Q: The target is an IS110 family transposase from Actinomycetes, possibly a single domain of it.

Target: MAMDRVIIGAVPHKLSVTIEARDSREILRATGRFGTDARSHRQLLQVARQWPERIWAVDGANGIGRPLTQRLLAEGERVLDVLAKLAARAGQGRP

Starting minibinder: MSPREVFEARFREIARLLKNGPIDSPEFRRALRELVSLSIRFLRFVDGFEPLSAERRARRARR

Predicted starting complex, target first:
């Protein structure tokens, strides 16, 4: 059976990140809450590595989720930033 | 409203629900599920929307 791409929804809070991962059929693959320190971030990445094809959907990627997004991108992860993509199309274009 | 504007409005509403609700509330869980579901649908929309001219870049972008 071919490996499905997993979408990892990530909601950052002040001291934690809540995740929900689903495959392309929207079947739940994992849920969890992780701290924001470096050790907890490594644990989060270890969970995500079980899915070879994955994309992170980070809530507030340009706001409260920007630190998480930047760390993920630095790790080579793919992050979906829908609102930034949509805003860039509106002609405002400045990061 | 264009389809992209519809996606934007939905993502913004989901973000409000995620910010305003208690982490364990039914509304928070529903909003988190919707975040993921809408992201899956958005990715399909982008793939289906771009394929005719240059979006066959899967062969190139795999590098």
């Amino acid at each position: 059976m071919a490996m499905d791409r997993v979408i990892i929804g990530a909601v950052p809070h002040k001291l934690s990140v809540t995740i929900e991962a689903r495959d392309s059929r929207e079947i739940l693959r994992a849920t969890g809450r992780f701290g924001t320190d470096a050790r907890s971030h490594r644990q989060l990445l270890q969970v995500a590595r079980q899915w070879p094809e994955r994309i992170w959907a980070v809530d507030g990627a340009n706001g409260i989720g920007r630190p998480l997004t930047q760390r993920l991108l630095a790790e080579g992860e793919r992050v979906l930033d829908v609102l930034a993509k949509l805003a860039a199309r509106a002609g405002q274009g400045r990061p | 409203m264009s389809p992209r504007e519809v996606f934007e409005a939905r993502f913004r509403e989901i973000a409000r629900l995620l910010k305003n609700g208690p982490i364990d509330s039914p509304e928070f869980r529903r909003a988190l599920r919707e975040l993921v579901s809408l992201s899956i649908r958005f990715l399909r929309f982008v793939d289906g929307f771009e394929p005719l001219s240059a979006e066959r870049r899967a062969r190139r972008a795999r590098r």

All structures and effects on binding here are computed predictions, not laboratory measurements.

What do the binder changes R4Y and I23H do?

A: The predicted effect is neutral, so the starting design remains the current lead. In helix 1, Y4 replaces a like-charge pairing with a hydrogen bond to target R89, while loop residue 23 still rests against target H13. The contacts don't explain why this friendlier chemistry brings nothing.

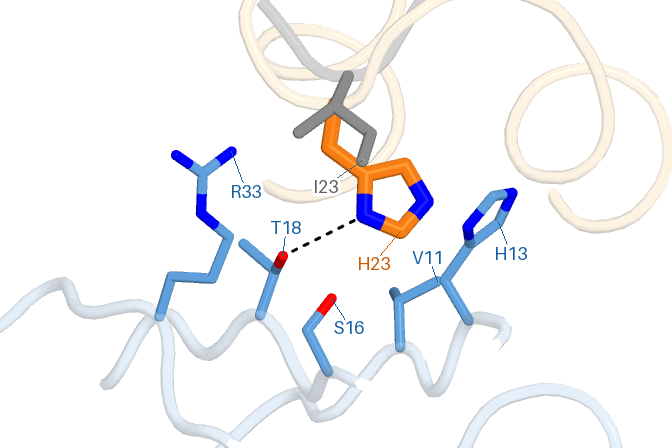
I23H near target H13, with the old side chain gray, the new one orange and target residues blue. These views use one predicted model apiece and draw its polar contacts as dashes; a bond that most other predictions lack is treated as absent in the text.

Q: What about L18V with F28Y?

A: That is a large predicted loss. Originally, L18 in helix 1 touches target V11 and D59, and F28 in helix 2 covers target V11, H13 and T18. The changed binder cannot be placed reliably, so the cause stays unclear.

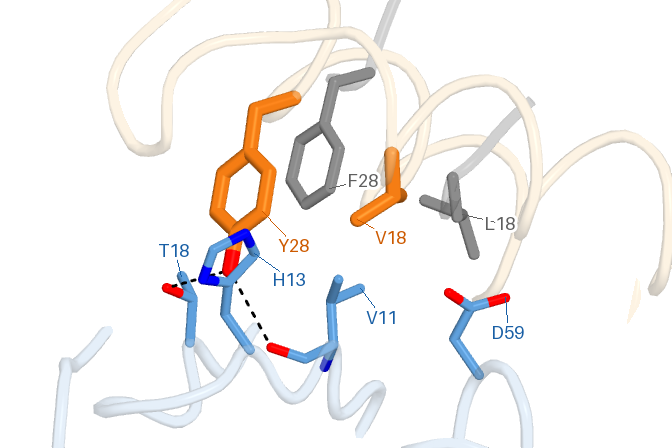
F28Y and L18V with target V11, H13, T18 and D59.

Q: And L18M with R33K?

A: The pair comes out behind in the prediction. M18 keeps leucine's partners, and binder K33 still puts a positive charge beside target R22. Binder R4 stops packing against target R89, but little else accounts for the loss.

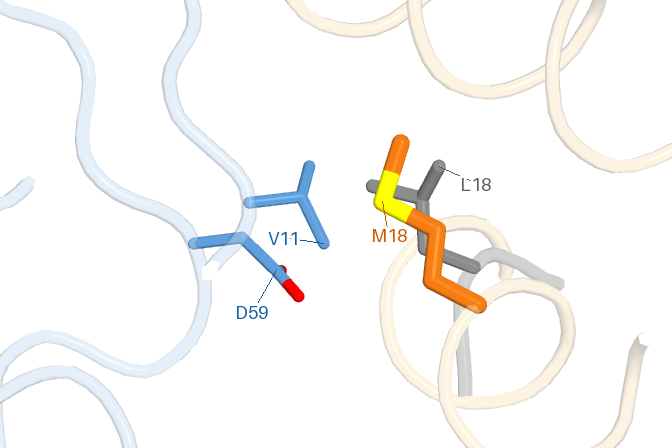
L18M beside target V11 and D59.

Q: How do F11W and S37W fare?

A: The predicted effect is strongly negative. In the current lead, F11 lies against target V82 and L83, and S37 hydrogen-bonds to target E26. Either tryptophan may be too bulky, though no dependable binding arrangement emerges to show it.

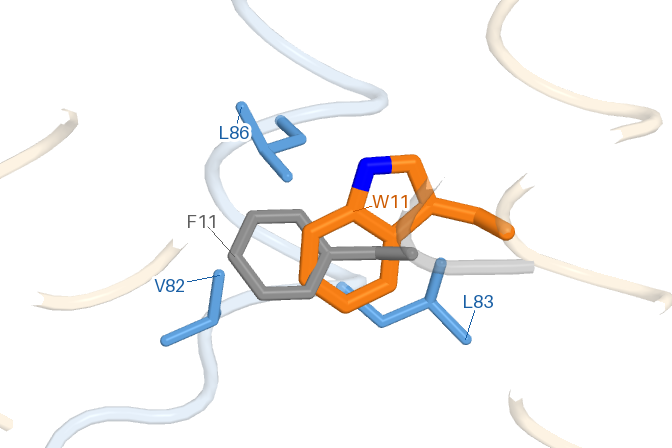
F11W with target V82, L83 and L86.

Q: What happens with F28W and P51K?

A: They bring a predicted gain and become part of the current lead. W28 meets the same target V11, H13 and T18, plausibly covering them better with its broader ring. Position 51, in helix 3, has no lasting target contact before or after, but replacing proline could steady that helix, so the credit can't be divided.

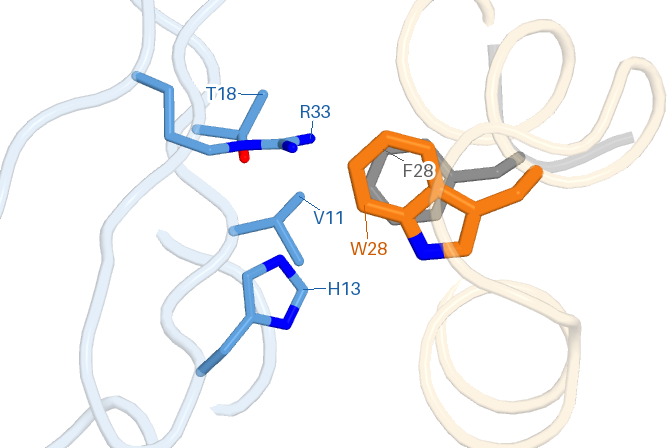
F28W among target V11, H13, T18 and R33.

Q: What does a round of R33H, F42Q and L43I give?

A: A predicted loss. Binder H33 gains a hydrogen bond to target E26, and I43 stays against target I7 and L80. However, polar Q42 gives up phenylalanine's contacts with target K85 and L86, and binder W28 loses target H13. The reduced packing may outweigh the new bond.

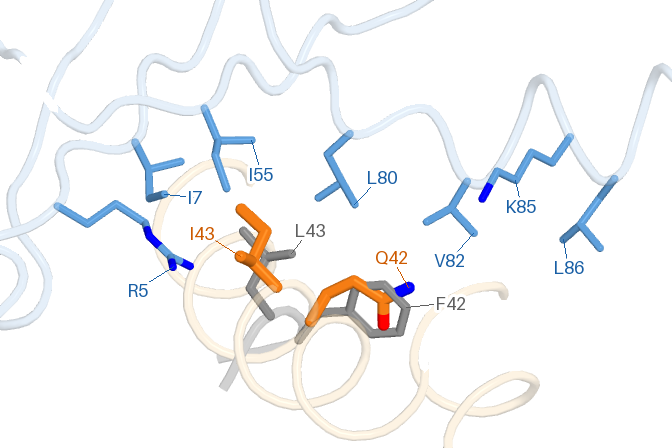
F42Q and L43I with target I7, I55, L80, V82, K85 and L86.

Q: And A15Q together with I40F?

A: The prediction is essentially unchanged, and so the current lead stands. Q15 only grazes the target around D59. F40 reaches more of the target's strands, including R5, V6 and D23, but binder R41 loses its salt bridge to target E26. These effects may cancel.

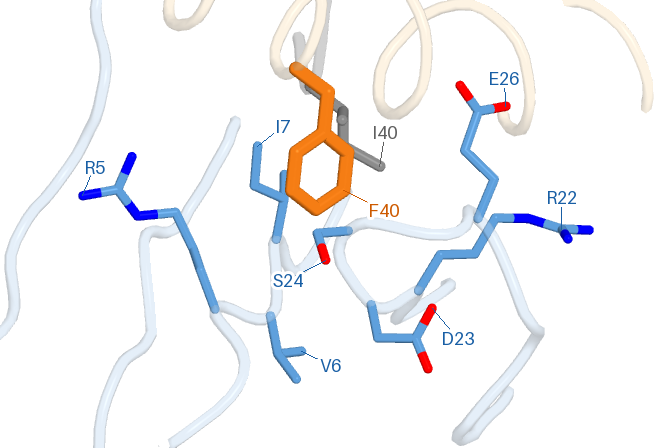
I40F with target R5, V6, I7, R22, D23, S24 and E26.

Q: What about R4A, A15S and S37I?

A: This version comes out ahead in the prediction and takes over as the current lead. A4 removes a positive charge near target R89. S15 hydrogen-bonds to target D59, which alanine hardly reached. I37 trades a hydrogen bond with target E26 for packing against target R22 and E26. Any of these could contribute.

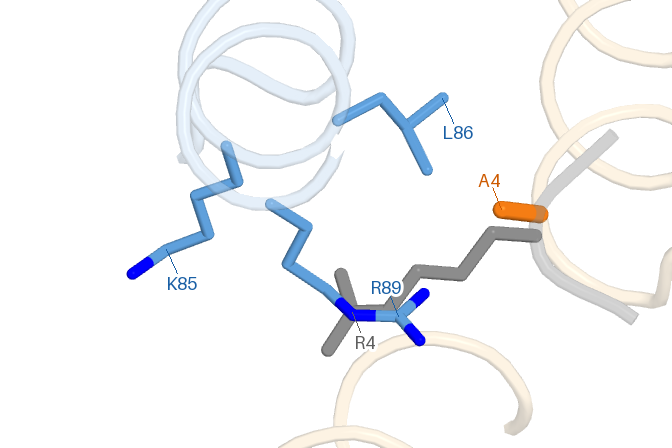
R4A near target K85, L86 and R89.

Q: How do L18Y and F42Y do?

A: They fall far behind in the prediction. Y18 adds a hydrogen bond to target D59, but Y42 loses target K85 and L86, as Q42 did. A polar group may be unwelcome beside target L80 and V82, though the larger ring at binder position 18 could also be responsible.

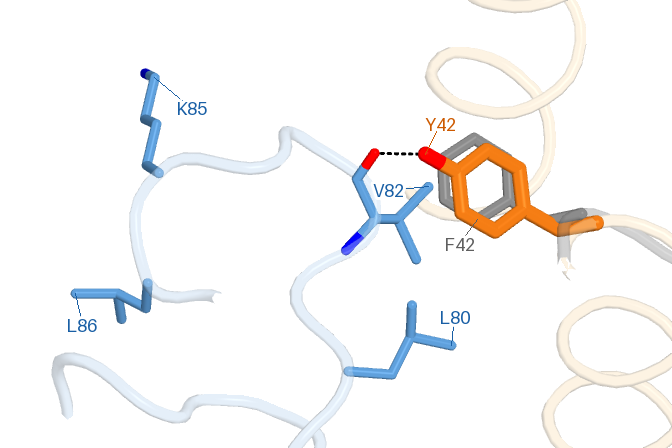
F42Y with target L80, V82, K85 and L86.

Q: What comes of E8D and S39A?

A: The predicted effect is positive, and both join the current lead. The shorter D8 keeps target L86 but lets go of target L83, which binder S15 now touches. Like serine, A39 only brushes target I7, A57 and L80. Removing a hydroxyl from those nonpolar surroundings may help, but neither change is tested alone.

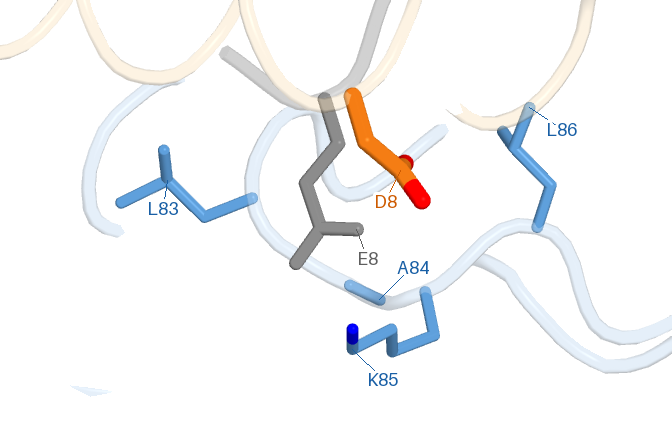
E8D near target L83 and L86.

Q: And a round combining A4Y, E34R and F49W?

A: It comes out level in the prediction, so none is kept. Y4 loses alanine's contact with target L86, while binder positions 34 and 49 make no consistent target contact before or after.

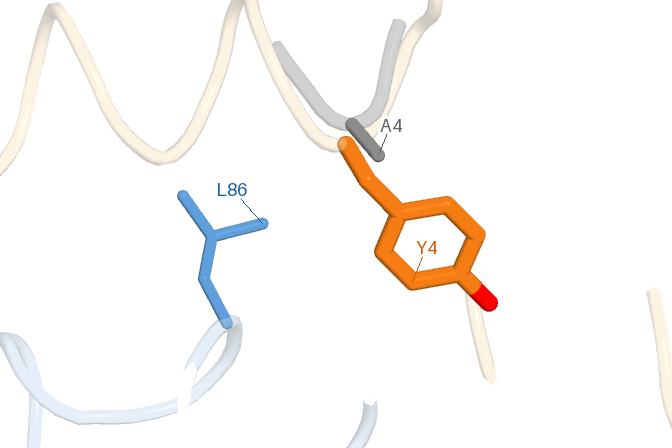
A4Y with target L86.

Q: What do F7M, R41K and R44H do?

A: They produce a large predicted loss. M7 loses a faint contact with target L86. K41 fails to keep the salt bridge to target E26, and H44 drops the hydrogen bond to the backbone of target S24. Arginine's reach probably matters along this part of helix 2, since lysine preserves the charge but not the bridge.

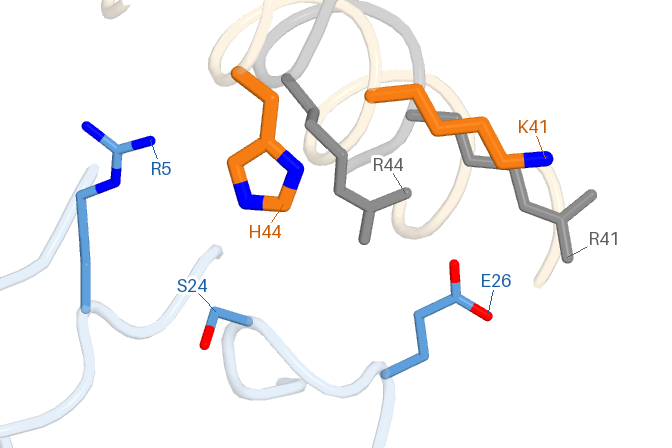
R44H and R41K with target R5, S24 and E26.

Q: What about V46T with F49W?

A: A predicted gain makes this the current lead. Where F49 had no stable contact, W49 lies across target strand residues R5, V6, I7, E53, R54, I55 and R78, whose hydrocarbon portions can support a broad ring. Binder L52 also settles against target I55, R78 and V79, although binder D47 loses its salt bridge to target R5.

T46, like valine, stays off the target. Yet F49W did not engage alongside A4Y and E34R, so T46 may help position helix 3, or those other changes may have interfered.

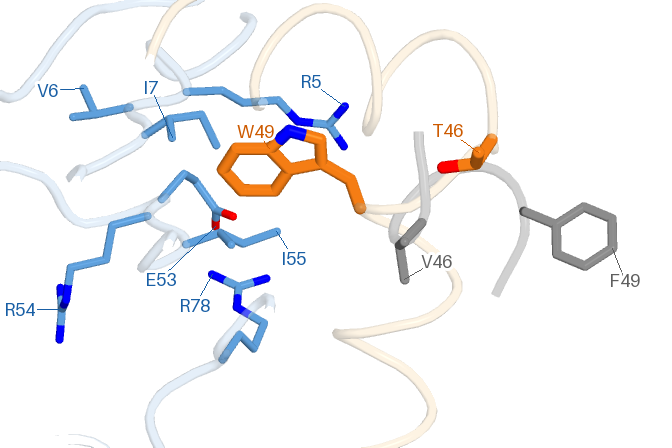
F49W and V46T with target R5, I7, I55 and R78, the old binder laid onto the new pose.

Q: How do L32K, R41K and W49Y fare?

A: The predicted effect is negative. K32 forms a salt bridge with target E20, but K41 again loses the one with target E26. The binder shifts, Y49 holds none of tryptophan's contacts, and L52 leaves target I55, R78 and V79. The smaller ring seems unable to anchor helix 3.

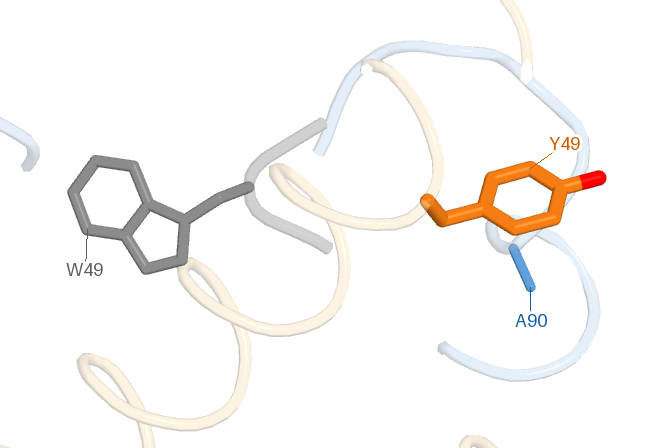
W49Y with target A90, the old binder laid onto the new pose.

Q: And W28L with L35Y?

A: The prediction puts them far behind the current lead. L28 merely skims target H13, giving up tryptophan's coverage of target V11 and T18. Binder position 35 switches from target V82 to A57 and D59. Losing the ring at 28 is a plausible cause, though the bulkier Y35 may contribute.

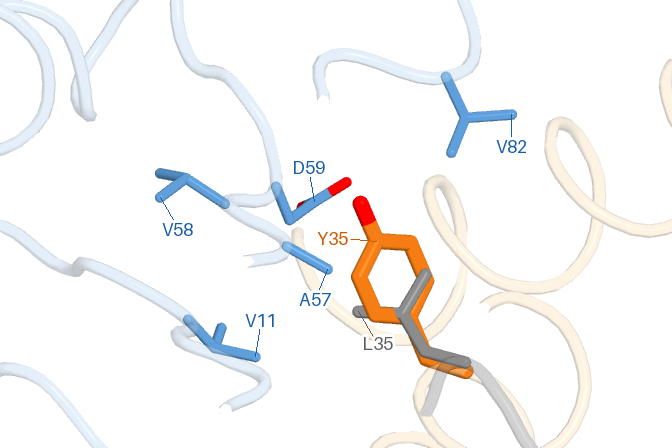
L35Y with target V11, A57, D59 and V82.

Q: What happens with I37M and L43I?

A: There is no appreciable predicted difference, and the current lead stays. M37 keeps target E26 and adds target R22, while I43 retains leucine's partners, target I7, I55 and L80. Both sites seem to tolerate these similar nonpolar side chains, suggesting that L43I was not the main problem when combined with R33H and F42Q.

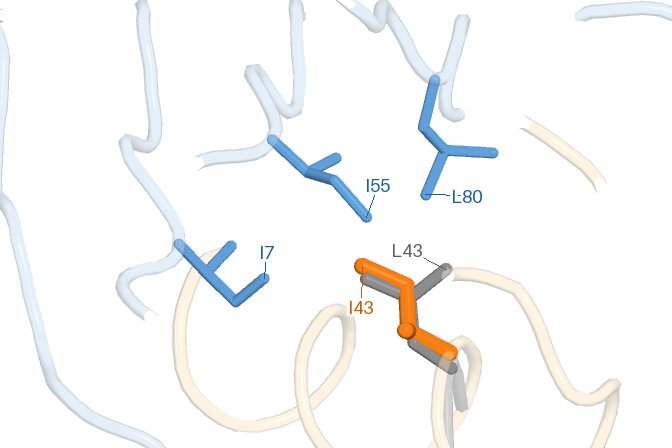
L43I with target I7, I55 and L80.

Q: Which design is best overall?

A: The one carrying R4A, E8D, A15S, F28W, S37I, S39A, V46T, F49W and P51K. It comes out far ahead of the start in the prediction, with a confidently modelled interface.

Final design: MSPAEVFDARFREISRLLKNGPIDSPEWRRALRELVILAIRFLRFTDGWEKLSAERRARRARR

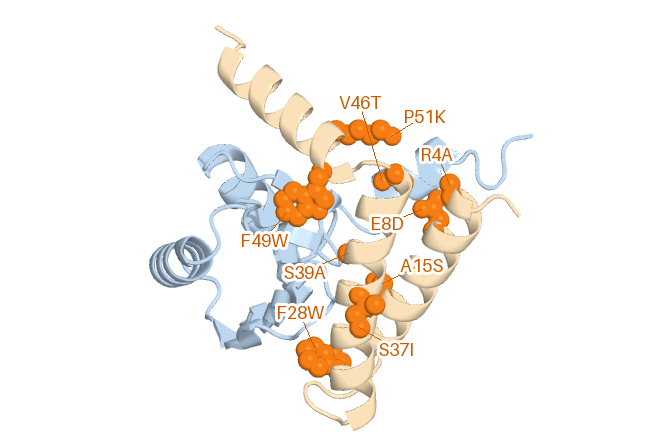
The whole final complex, with the target pale blue, the binder pale orange and side chains that differ from the start as orange spheres.

Q: So what does this target want from a binder?

A: The predictions favor broad aromatic rings at two sites: binder W28 over target V11, H13 and T18, and binder W49, in the company of T46 and L52, on the target strands around I7, I55 and R78. Between them, they favor nonpolar side chains on helix 2, with V36, A39, I40, F42 and L43 facing the surface around target I7 and L80.

The favored polar contacts include a small hydroxyl at binder position 15 for target D59, and long arginines at 41 and 44 for target E26 and the target S24 backbone. Binder D24 also pairs with target R33, though it is never varied.

Because changes always come in groups, what to avoid is an inference. Predicted losses accompany replacing binder L18, removing the ring at 28, adding polarity at 42, and shortening R41 or R44. An extra hydrogen bond or salt bridge does not reliably make up for lost packing.